Mutating a minibinder against an NFACT RNA binding domain

Our starting design is an 80-residue minibinder that lays a helix and two strands against its target, an NFACT RNA binding domain-containing protein from Peptoniphilaceae. All structures and outcomes here come from comparing computed models, and none is measured.

Target sequence: MIKKSKKKTAKVKPSKPRHFVTENNVDIFVGKNNYQNDNLTLKQANKEDIFVHVKDMPGSHVIMRNENLTEEDYGIACFLAAYFSSMSKEKYVEVDYTEKKNVKKAKGAKPGMVFYNNFNTVNVDMSSYDIDKIKEIV

Starting binder: EEEEEEEEEVFEEFLEEVLEEVEELARSSSEEKEEGDYYRFYNKNGKKYVMKIRFHRGYYTIHFYDWGDDDVLYVILFEL

The two are predicted to dock like this:
């Protein structure tokens, strides 16, 4: 049963990015909209954290905390970027990653618009991952 | 040997010009917009630069690189 009451409420509570944790206890955050993407990437991420984004397609900003990273951690982060993108239904998805320090916002750019350099590209086999097996903190 | 800082400055200057034009194009022809590649060239201090602007349905990308070089230096993605 769903109950709905109308309250005279003043504030819209900001939603939080999605939060995943790898088996190596690495935190990965995924923005849900362009304002979260900007805040996550430009304000909250440390310069050595990893920015991950699907190549040349719309998708969420993904920030992986730089916490003794392994290949498995990069694999999970890249999968999440592909999964939360316009390419989520494809079998193979190209994904870029770079250190956050290489990600900047141009003057006058719209929310969610950033530029980056010094990136690496990987091709994610989406069938190698299962979103339901990646721990998400609610 | 601060070539990377100079390239970033050129990139940002060039980008500022291109973004205004791209946004005008996006506003003026939203229903008729088709996928396509557009190129803009910029000469600064004896160097030639290229921005490749690719329009898709609902978004665009910009790649910035040296003319004659296939290595992309900067990438931008924006949803319309």
């Amino acid at each position: 049963m769903i109950k709905k009451s109308k309250k005279k409420t003043a504030k819209v509570k900001p939603s939080k990015p999605r939060h995943f944790v790898t088996e190596n206890n690495v935190d990965i955050f995924v923005g849900k909209n362009n304002y979260q993407n900007d805040n996550l990437t430009l304000k909250q991420a440390n310069k050595e954290d990893i920015f991950v984004h699907v190549k040349d397609m719309p998708g969420s900003h993904v920030i992986m905390r730089n916490e003794n990273l392994t290949e498995e951690d990069y694999g999970i982060a890249c999968f999440l970027a592909a999964y939360f993108s316009s390419m989520s239904k494809e079998k193979y998805v190209e994904v870029d990653y770079t250190e956050k320090k290489n990600v900047k916002k141009a003057k006058g750019a719209k929310p969610g618009m950033v530029f980056y350099n010094n990136f690496n590209t990987v091709n994610v086999d989406m069938s190698s991952y299962d979103i339901d097996k990646i721990k998400e903190i609610v | 040997e601060e070539e990377e800082e100079e390239e970033e400055e050129v990139f940002e200057e060039f980008l500022e010009e291109v973004l205004e034009e791209v946004e005008e194009l996006a506003r003026s022809s939203s229903e008729e917009k088709e996928e396509g590649d557009y190129y803009r060239f910029y000469n600064k201090n004896g160097k030639k630069y290229v921005m490749k602007i690719r329009f898709h349905r609902g978004y665009y990308t910009i790649h910035f690189y040296d003319w004659g070089d296939d290595d992309v230096l900067y990438v931008i993605l924006f949803e319309l």

The binder's fourth strand pairs with the target through a backbone hydrogen bond from Val75 to target Tyr116. Binder residues Phe11, Glu12, Tyr74 and Ile76 gather around target Phe115, while Tyr59, Thr61, His63, Leu77 and Glu79 of the binder meet the target loop from Asp56 to Pro58. Each round mutates the current lead, the best binder design so far.

Round 1. What does Glu12Ala + His63Trp + Tyr74Leu do to the starting design?

Result: Predicted binding is far weaker, and the binder can no longer be placed reliably. The mutations replace the histidine that hydrogen-bonds to target Asp56 and shrink two side chains touching target Phe115. Any of these could be responsible.

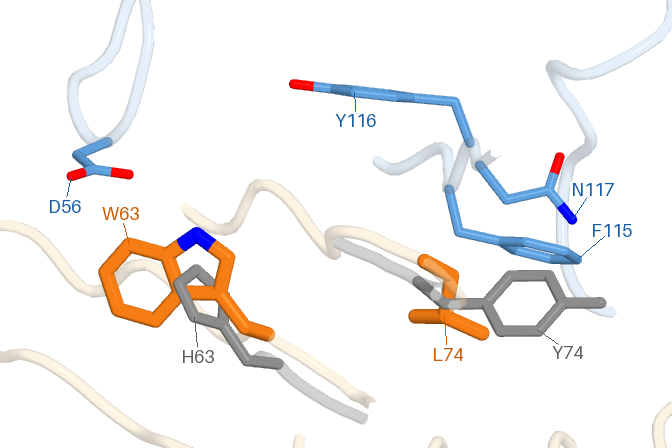
Tyr74Leu and His63Trp, with old side chains gray, new ones orange, and target Asp56, Phe115, Tyr116 and Asn117 blue. Only one of the repeated predictions is pictured each time, with dashes for its possible hydrogen bonds; some don't hold up in repeat predictions, and the text doesn't count them.

Round 2. How about Glu12Arg + Leu73Ala + Tyr74Val?

Result: Predicted affinity is about the same, so the lead stands. Val74 touches target Phe119 in place of the tyrosine's contacts with Phe115 through Asn117. Arg12 hydrogen-bonds to the backbone of target Lys105 but sits near the like charge of Lys104, and binder Glu23 gains a salt bridge to target Lys110. Gains and losses may cancel.

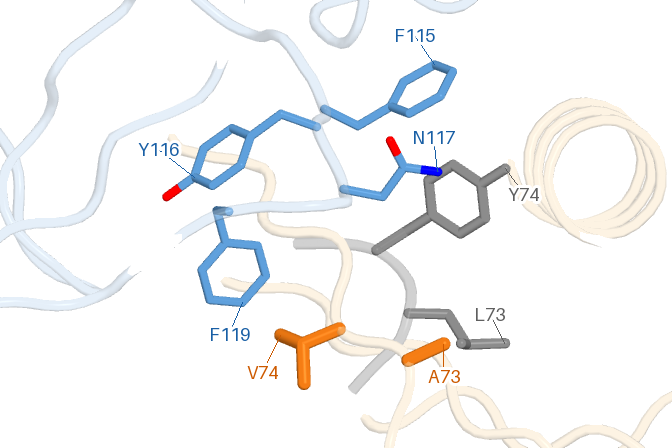
Tyr74Val and Leu73Ala beside target Phe115, Tyr116, Asn117 and Phe119.

Round 3. What happens with Phe11Tyr + Glu12Arg + Glu23Tyr, all in the helix?

Result: This is a poorer predicted binder, with an uncertain position on the target. Phe11 originally rests on target Phe115, where an added hydroxyl may be unwelcome, and Glu23 offers an opposite charge at the fringe of target Lys110. We cannot tell which change matters.

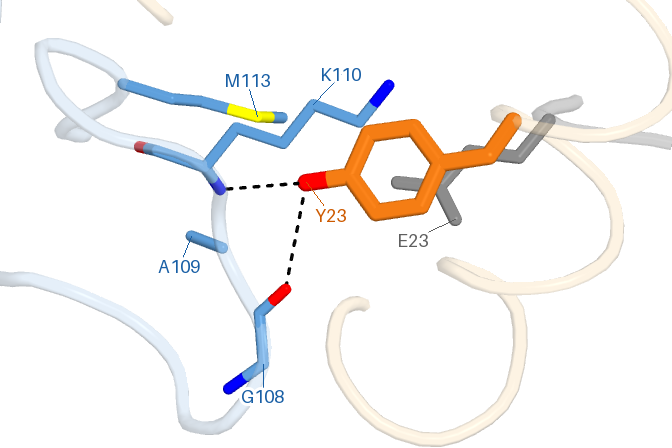
Glu23Tyr with target Gly108, Ala109, Lys110 and Met113.

Round 4. What would you expect from Tyr60Val + Glu79Gly?

Result: The modelled interaction gets weaker. Val60 loses the tyrosine's contact with target Met113, and Gly79 has no side chain to lay against target Pro58. Binder Glu12 also leaves target Phe115. Trimming both strands probably gives up useful surface.

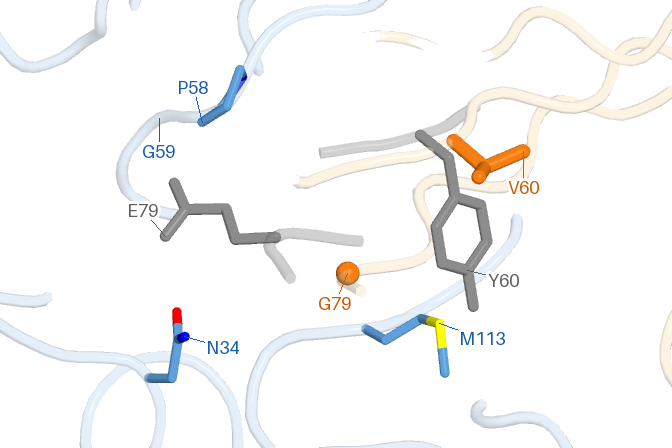
Glu79Gly and Tyr60Val with target Asn34, Pro58, Gly59 and Met113.

Round 5. How does the fourth strand respond to Tyr74Ile + Ile76Met + Leu77Ile?

Result: Predicted binding is stronger, and this becomes the current lead. Ile74 stays on target Phe115, and Ile77 on target Asp56 and Met57. Met76 keeps target Met113 and Phe115 and also reaches Ala106, while binder Glu8 gains a hydrogen bond to target Asn117. Isoleucine suits strands and methionine adapts to uneven surfaces, so either could contribute.

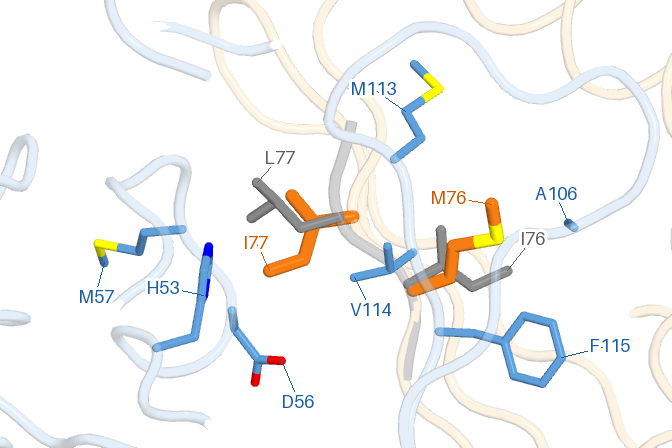
Leu77Ile and Ile76Met among target Asp56, Met57, Ala106, Met113 and Phe115.

Round 6. Where does Leu25Ile + Thr61Ala + Asp69Ser take us?

Result: Predicted affinity is much lower, and no dependable complex emerges. Of the three original residues, only Thr61, in the third strand, steadily touches the target, at Asp56. That makes its truncation the natural suspect, though it is not tested alone.

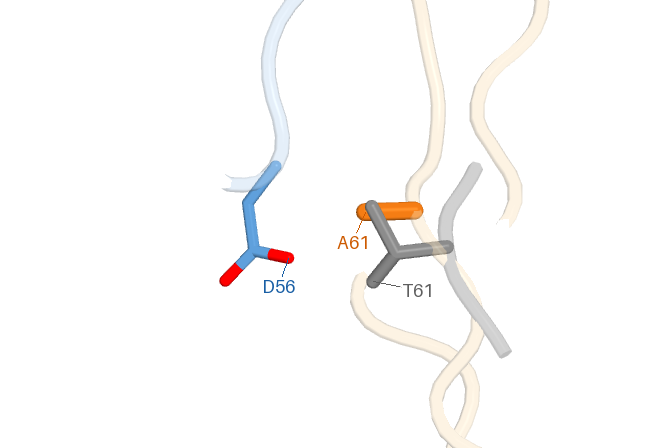
Thr61Ala next to target Asp56.

Round 7. What about Val10Asp + Val75Arg?

Result: The design is predicted to bind far more weakly, with no trustworthy placement. In the lead, Val75 lies against target Tyr116 and Phe119, while Val10 has no lasting target contact. Arginine might disturb the strand pairing, or aspartate might unsettle the binder's own helix.

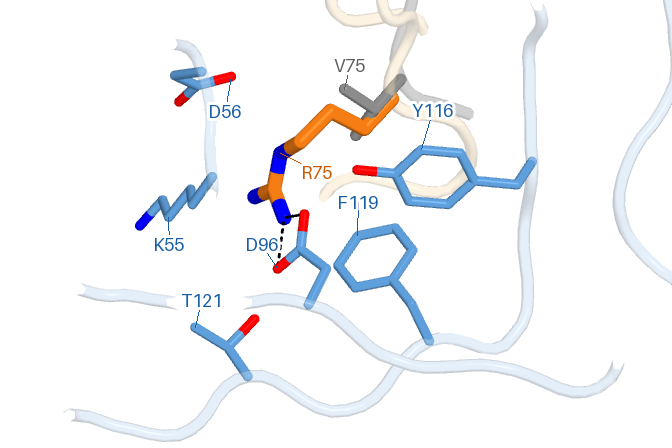
Val75Arg with target Lys55, Asp96, Tyr116 and Phe119.

Round 8. And if the pairing is Asp71Lys + Val75Arg?

Result: Predicted binding is essentially unchanged, and we keep the lead. Arg75 preserves the backbone bond to target Tyr116, adding a salt bridge to Asp96 and a hydrogen bond to Thr121. However, it approaches the positive target Lys55, and binder Met76 loses target Ala106. Lys71 stays off the interface. Since arginine can fit here, Val10Asp is the likelier cause of the previous loss.

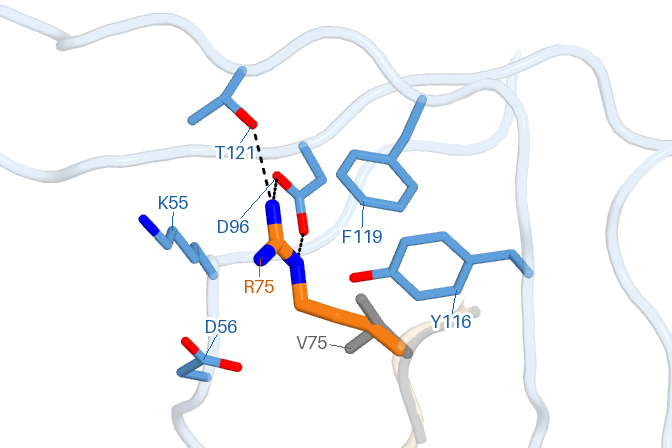
Val75Arg with target Lys55, Asp96, Tyr116 and Thr121.

Round 9. What follows from Phe11Tyr + Leu73Phe?

Result: The modelled interaction gets much weaker. Tyr11 still meets target Phe115, and Phe73 only grazes the target, as leucine does. Elsewhere, binder Leu15 gains target Phe115, but binder Glu4, Glu8 and Met76 lose target Asn118, Phe115 and Ala106, respectively. These modest rearrangements do not readily explain so large a drop.

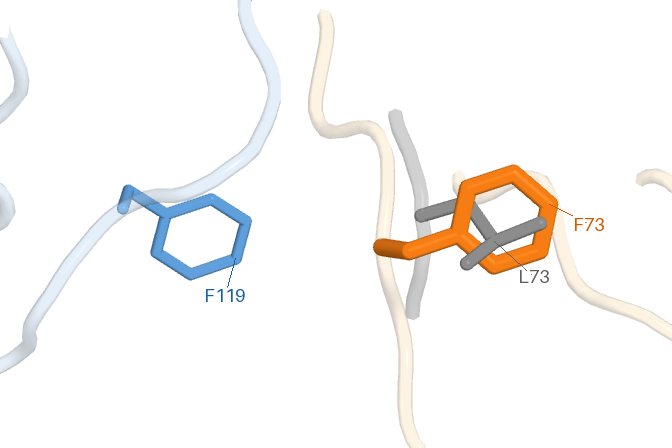
Leu73Phe near target Phe119.

Round 10. How does Ile77Val + Glu79Gln fare?

Result: It is a much poorer predicted binder. Val77 touches target Met113 instead of Asp56 and Met57, and Gln79 gives up target Pro58. The helix also loses hydrogen bonds to target Asn117 and Asn118. Two conservative changes seem enough to draw this end of the strand off the target loop.

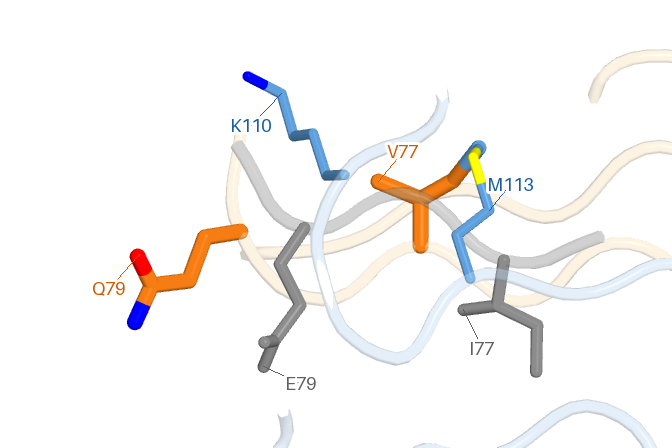
Ile77Val and Glu79Gln with target Lys110 and Met113, the old binder overlaid on the new pose.

Round 11. What do you make of Glu35Lys + Arg57Lys + Thr61Ala?

Result: Predicted binding is far weaker, and the binder's placement is unresolved. Binder positions 35 and 57 lie in loops without regular target contact. As in round 6, the only interface residue altered is Thr61, which strengthens the inference that its fit against target Asp56 matters.

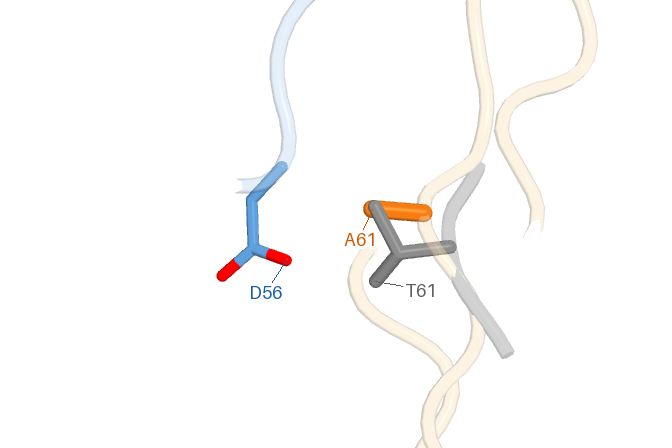
Thr61Ala and target Asp56.

Round 12. What is the effect of Glu12Asp + Leu73Phe?

Result: Predicted affinity is lower. The shorter Asp12 leaves target Phe115, while Phe73 now settles on that ring and on target Asn117. The binder shifts, gaining helix contacts with target Lys107 and Ala109 but losing hydrogen bonds to Asn117 and Asn118. The new contacts apparently do not repay the losses.

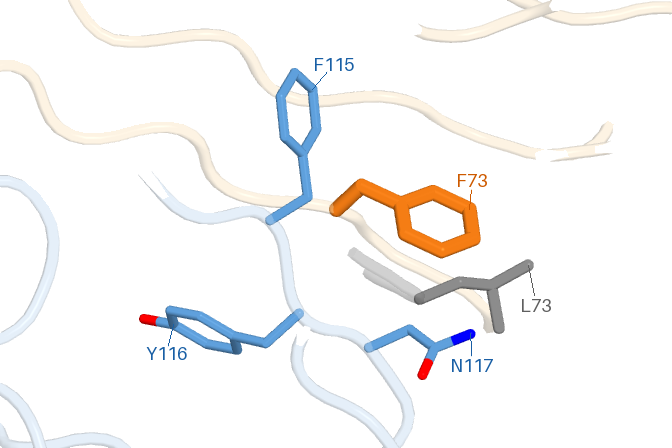
Leu73Phe with target Phe115, Tyr116 and Asn117, the old binder overlaid on the new pose.

Round 13. Which way does Val75Tyr + Glu79Asp move things?

Result: The variant is predicted to bind more weakly. Tyr75 retains the strand pairing and hydrogen-bonds to target Lys55, and the helix gains salt bridges to target Lys107 and Lys110. Yet Asp79 only brushes target Pro58, and binder Met76 loses target Ala106. Added polar contacts may be worth little when water competes for them.

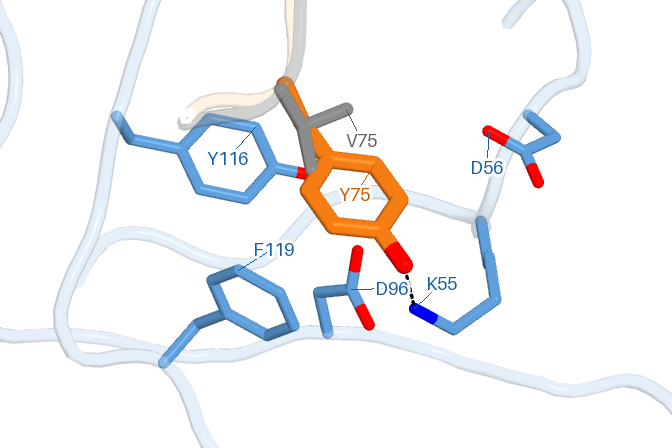
Val75Tyr among target Lys55, Asp56, Tyr116 and Phe119.

Round 14. What comes of Glu12Arg + Val72Asn + Ile77Arg?

Result: The modelled interaction gets far weaker, leaving no reliable structure to inspect. In the lead, Val72 touches target Phe119 and Ile77 sits against target Asp56 and Met57. Making both polar plausibly spoils that packing, even with an aspartate nearby for Arg77.

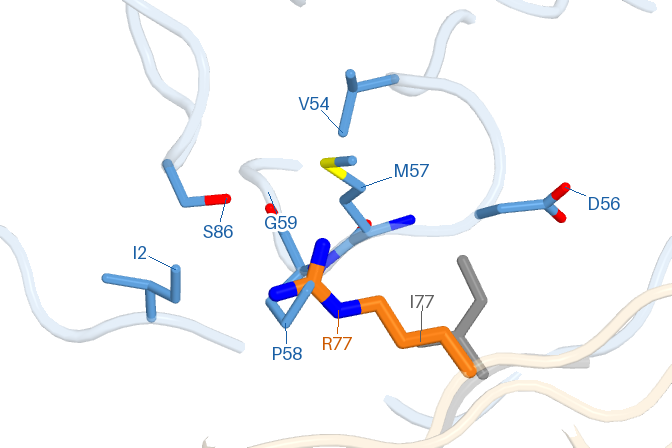
Ile77Arg with target Asp56, Met57 and Pro58, the variant overlaid on the earlier design's pose.

Round 15. How would you judge Glu12Lys + Leu73Thr + Glu79Tyr?

Result: Predicted binding is weaker. Lys12 keeps target Phe115, Thr73 remains peripheral, and Tyr79 stays on target Pro58 while adding hydrogen bonds to target His53 and the Gly59 backbone. Binder Glu8 loses its bond to target Asn117, but the contacts give no clear explanation.

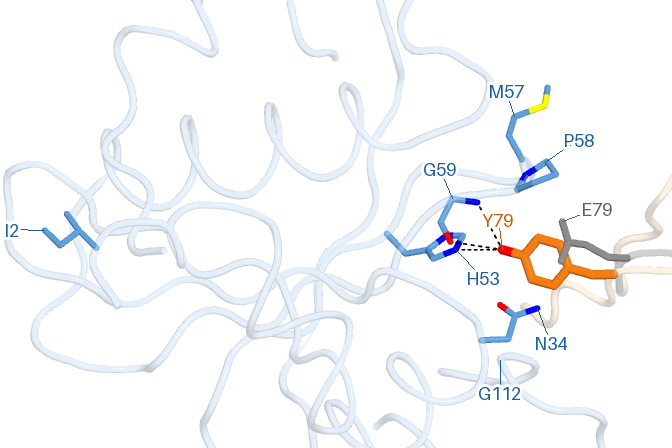
Glu79Tyr with target Asn34, His53, Pro58 and Gly59.

Round 16. What does Val75Arg + Phe78Val bring?

Result: This is a better predicted binder and becomes the current lead. Arg75 keeps the valine's backbone bond and its contacts with target Tyr116 and Phe119, and forms salt bridges with target Asp56 and Asp96 despite nearby Lys55. Val78 still touches target Met113, though binder Met76 loses target Ala106. Arg75 also appears in the neutral round 8, so the gain may depend on Val78 or on keeping binder Asp71.

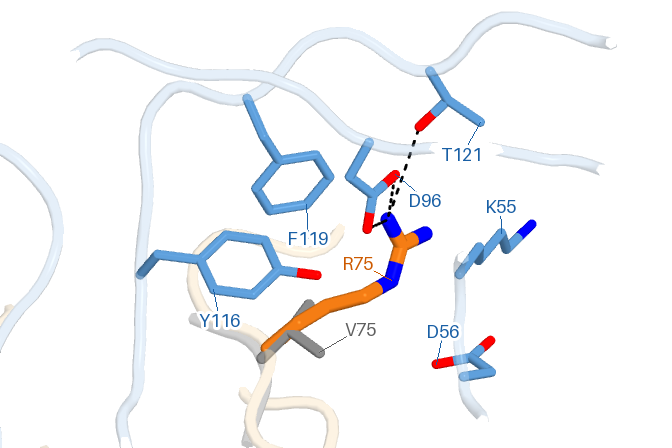
Val75Arg with target Lys55, Asp56, Asp96 and Tyr116.

Round 17. What happens on making Leu19Ser + Arg75His?

Result: Predicted affinity is much lower. His75 hydrogen-bonds to target Asp56 and Tyr116 but forms neither salt bridge. Ser19 picks up target Ala106 and Lys107 as the binder shifts, and binder Glu8 and Glu12 come off target Phe115. Both the lost charge pairing and the displaced helix could be costly.

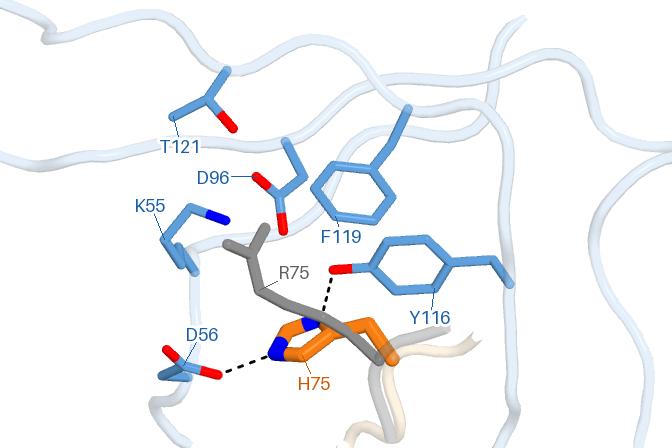
Arg75His with target Asp56, Asp96, Tyr116 and Phe119.

Round 18. How does the helix take Glu8Val + Leu19Tyr?

Result: The design is predicted to bind more tightly and takes over as the current lead. Val8 gives up a salt bridge to target Lys104 and a hydrogen bond to Asn117, and nestles against Lys104 and Phe115. Tyr19 skims target Lys110 and Met113, whereas leucine has no stable contact. Binder Arg75 loses its bridge to target Asp56. Nonpolar packing may outweigh the lost polar bonds, though neither mutation is isolated.

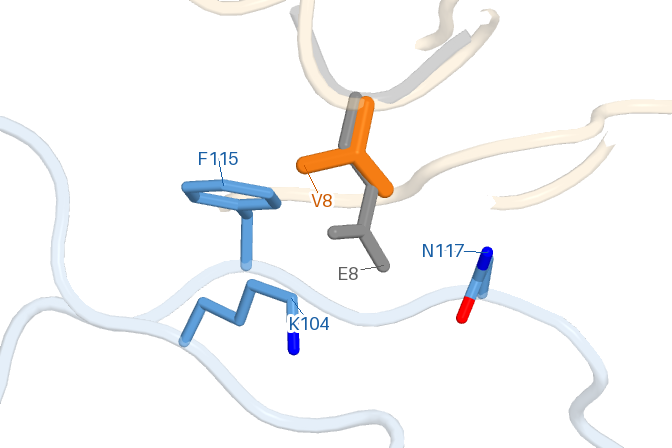
Glu8Val beside target Lys104, Phe115 and Asn117.

Round 19. What should we expect of Glu35Lys + Asp66Lys + Asp69Ser?

Result: The modelled interaction gets stronger, and the mutations are kept. These positions, two in loops and one in the third strand, have no persistent target contact before or after, so direct contacts do not explain the gain. Making a very acidic binder less negative may ease repulsion within its own fold. Glu35Lys and Asp69Ser being tolerated here also casts more suspicion on their earlier partner, Thr61Ala.

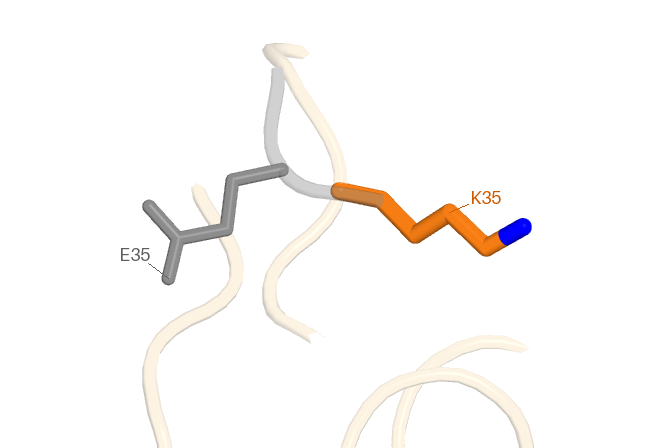
Glu35Lys, with no target residue close enough to draw.

That design is the best overall. It carries the mutations of rounds 5, 16, 18 and 19, its complex is modelled with confidence, and its predicted binding is far stronger than that of the start.

Final binder: EEEEEEEVEVFEEFLEEVYEEVEELARSSSEEKEKGDYYRFYNKNGKKYVMKIRFHRGYYTIHFYKWGSDDVLIRMIVEL

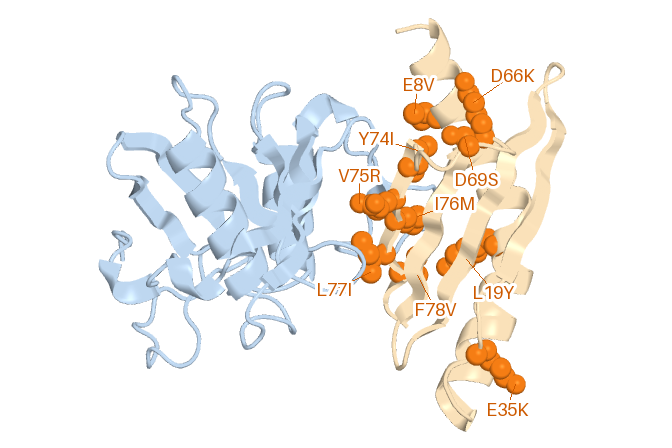
The whole final complex, with the target pale blue, the binder pale orange and side chains that differ from the start as orange spheres.

So what does this target want from a binder? The predictions favor a strand that pairs with the backbone of target Tyr116. At binder position 75, arginine can keep that pairing, lie along target Tyr116 and Phe119, and reach Asp96. Around target Phe115 they favor a largely nonpolar cluster, here binder Val8, Phe11, Ile74 and Met76 with Glu12 alongside. Small hydrophobic residues complete this surface, with binder Val72 on target Phe119 and binder Val78 on target Met113.

Along the target loop from Asp56 to Pro58, the predictions favor keeping the binder's aromatic Tyr59, small polar Thr61, hydrogen-bonding His63, branched Ile77 and Glu79. They disfavor designs with alanine at binder position 61, aspartate at 10, tyrosine at 11, phenylalanine at 73, polar residues at 72 and 77, or any of the replacements tried at 79. Each of these was tested alongside other mutations, so the individual cautions remain inferences.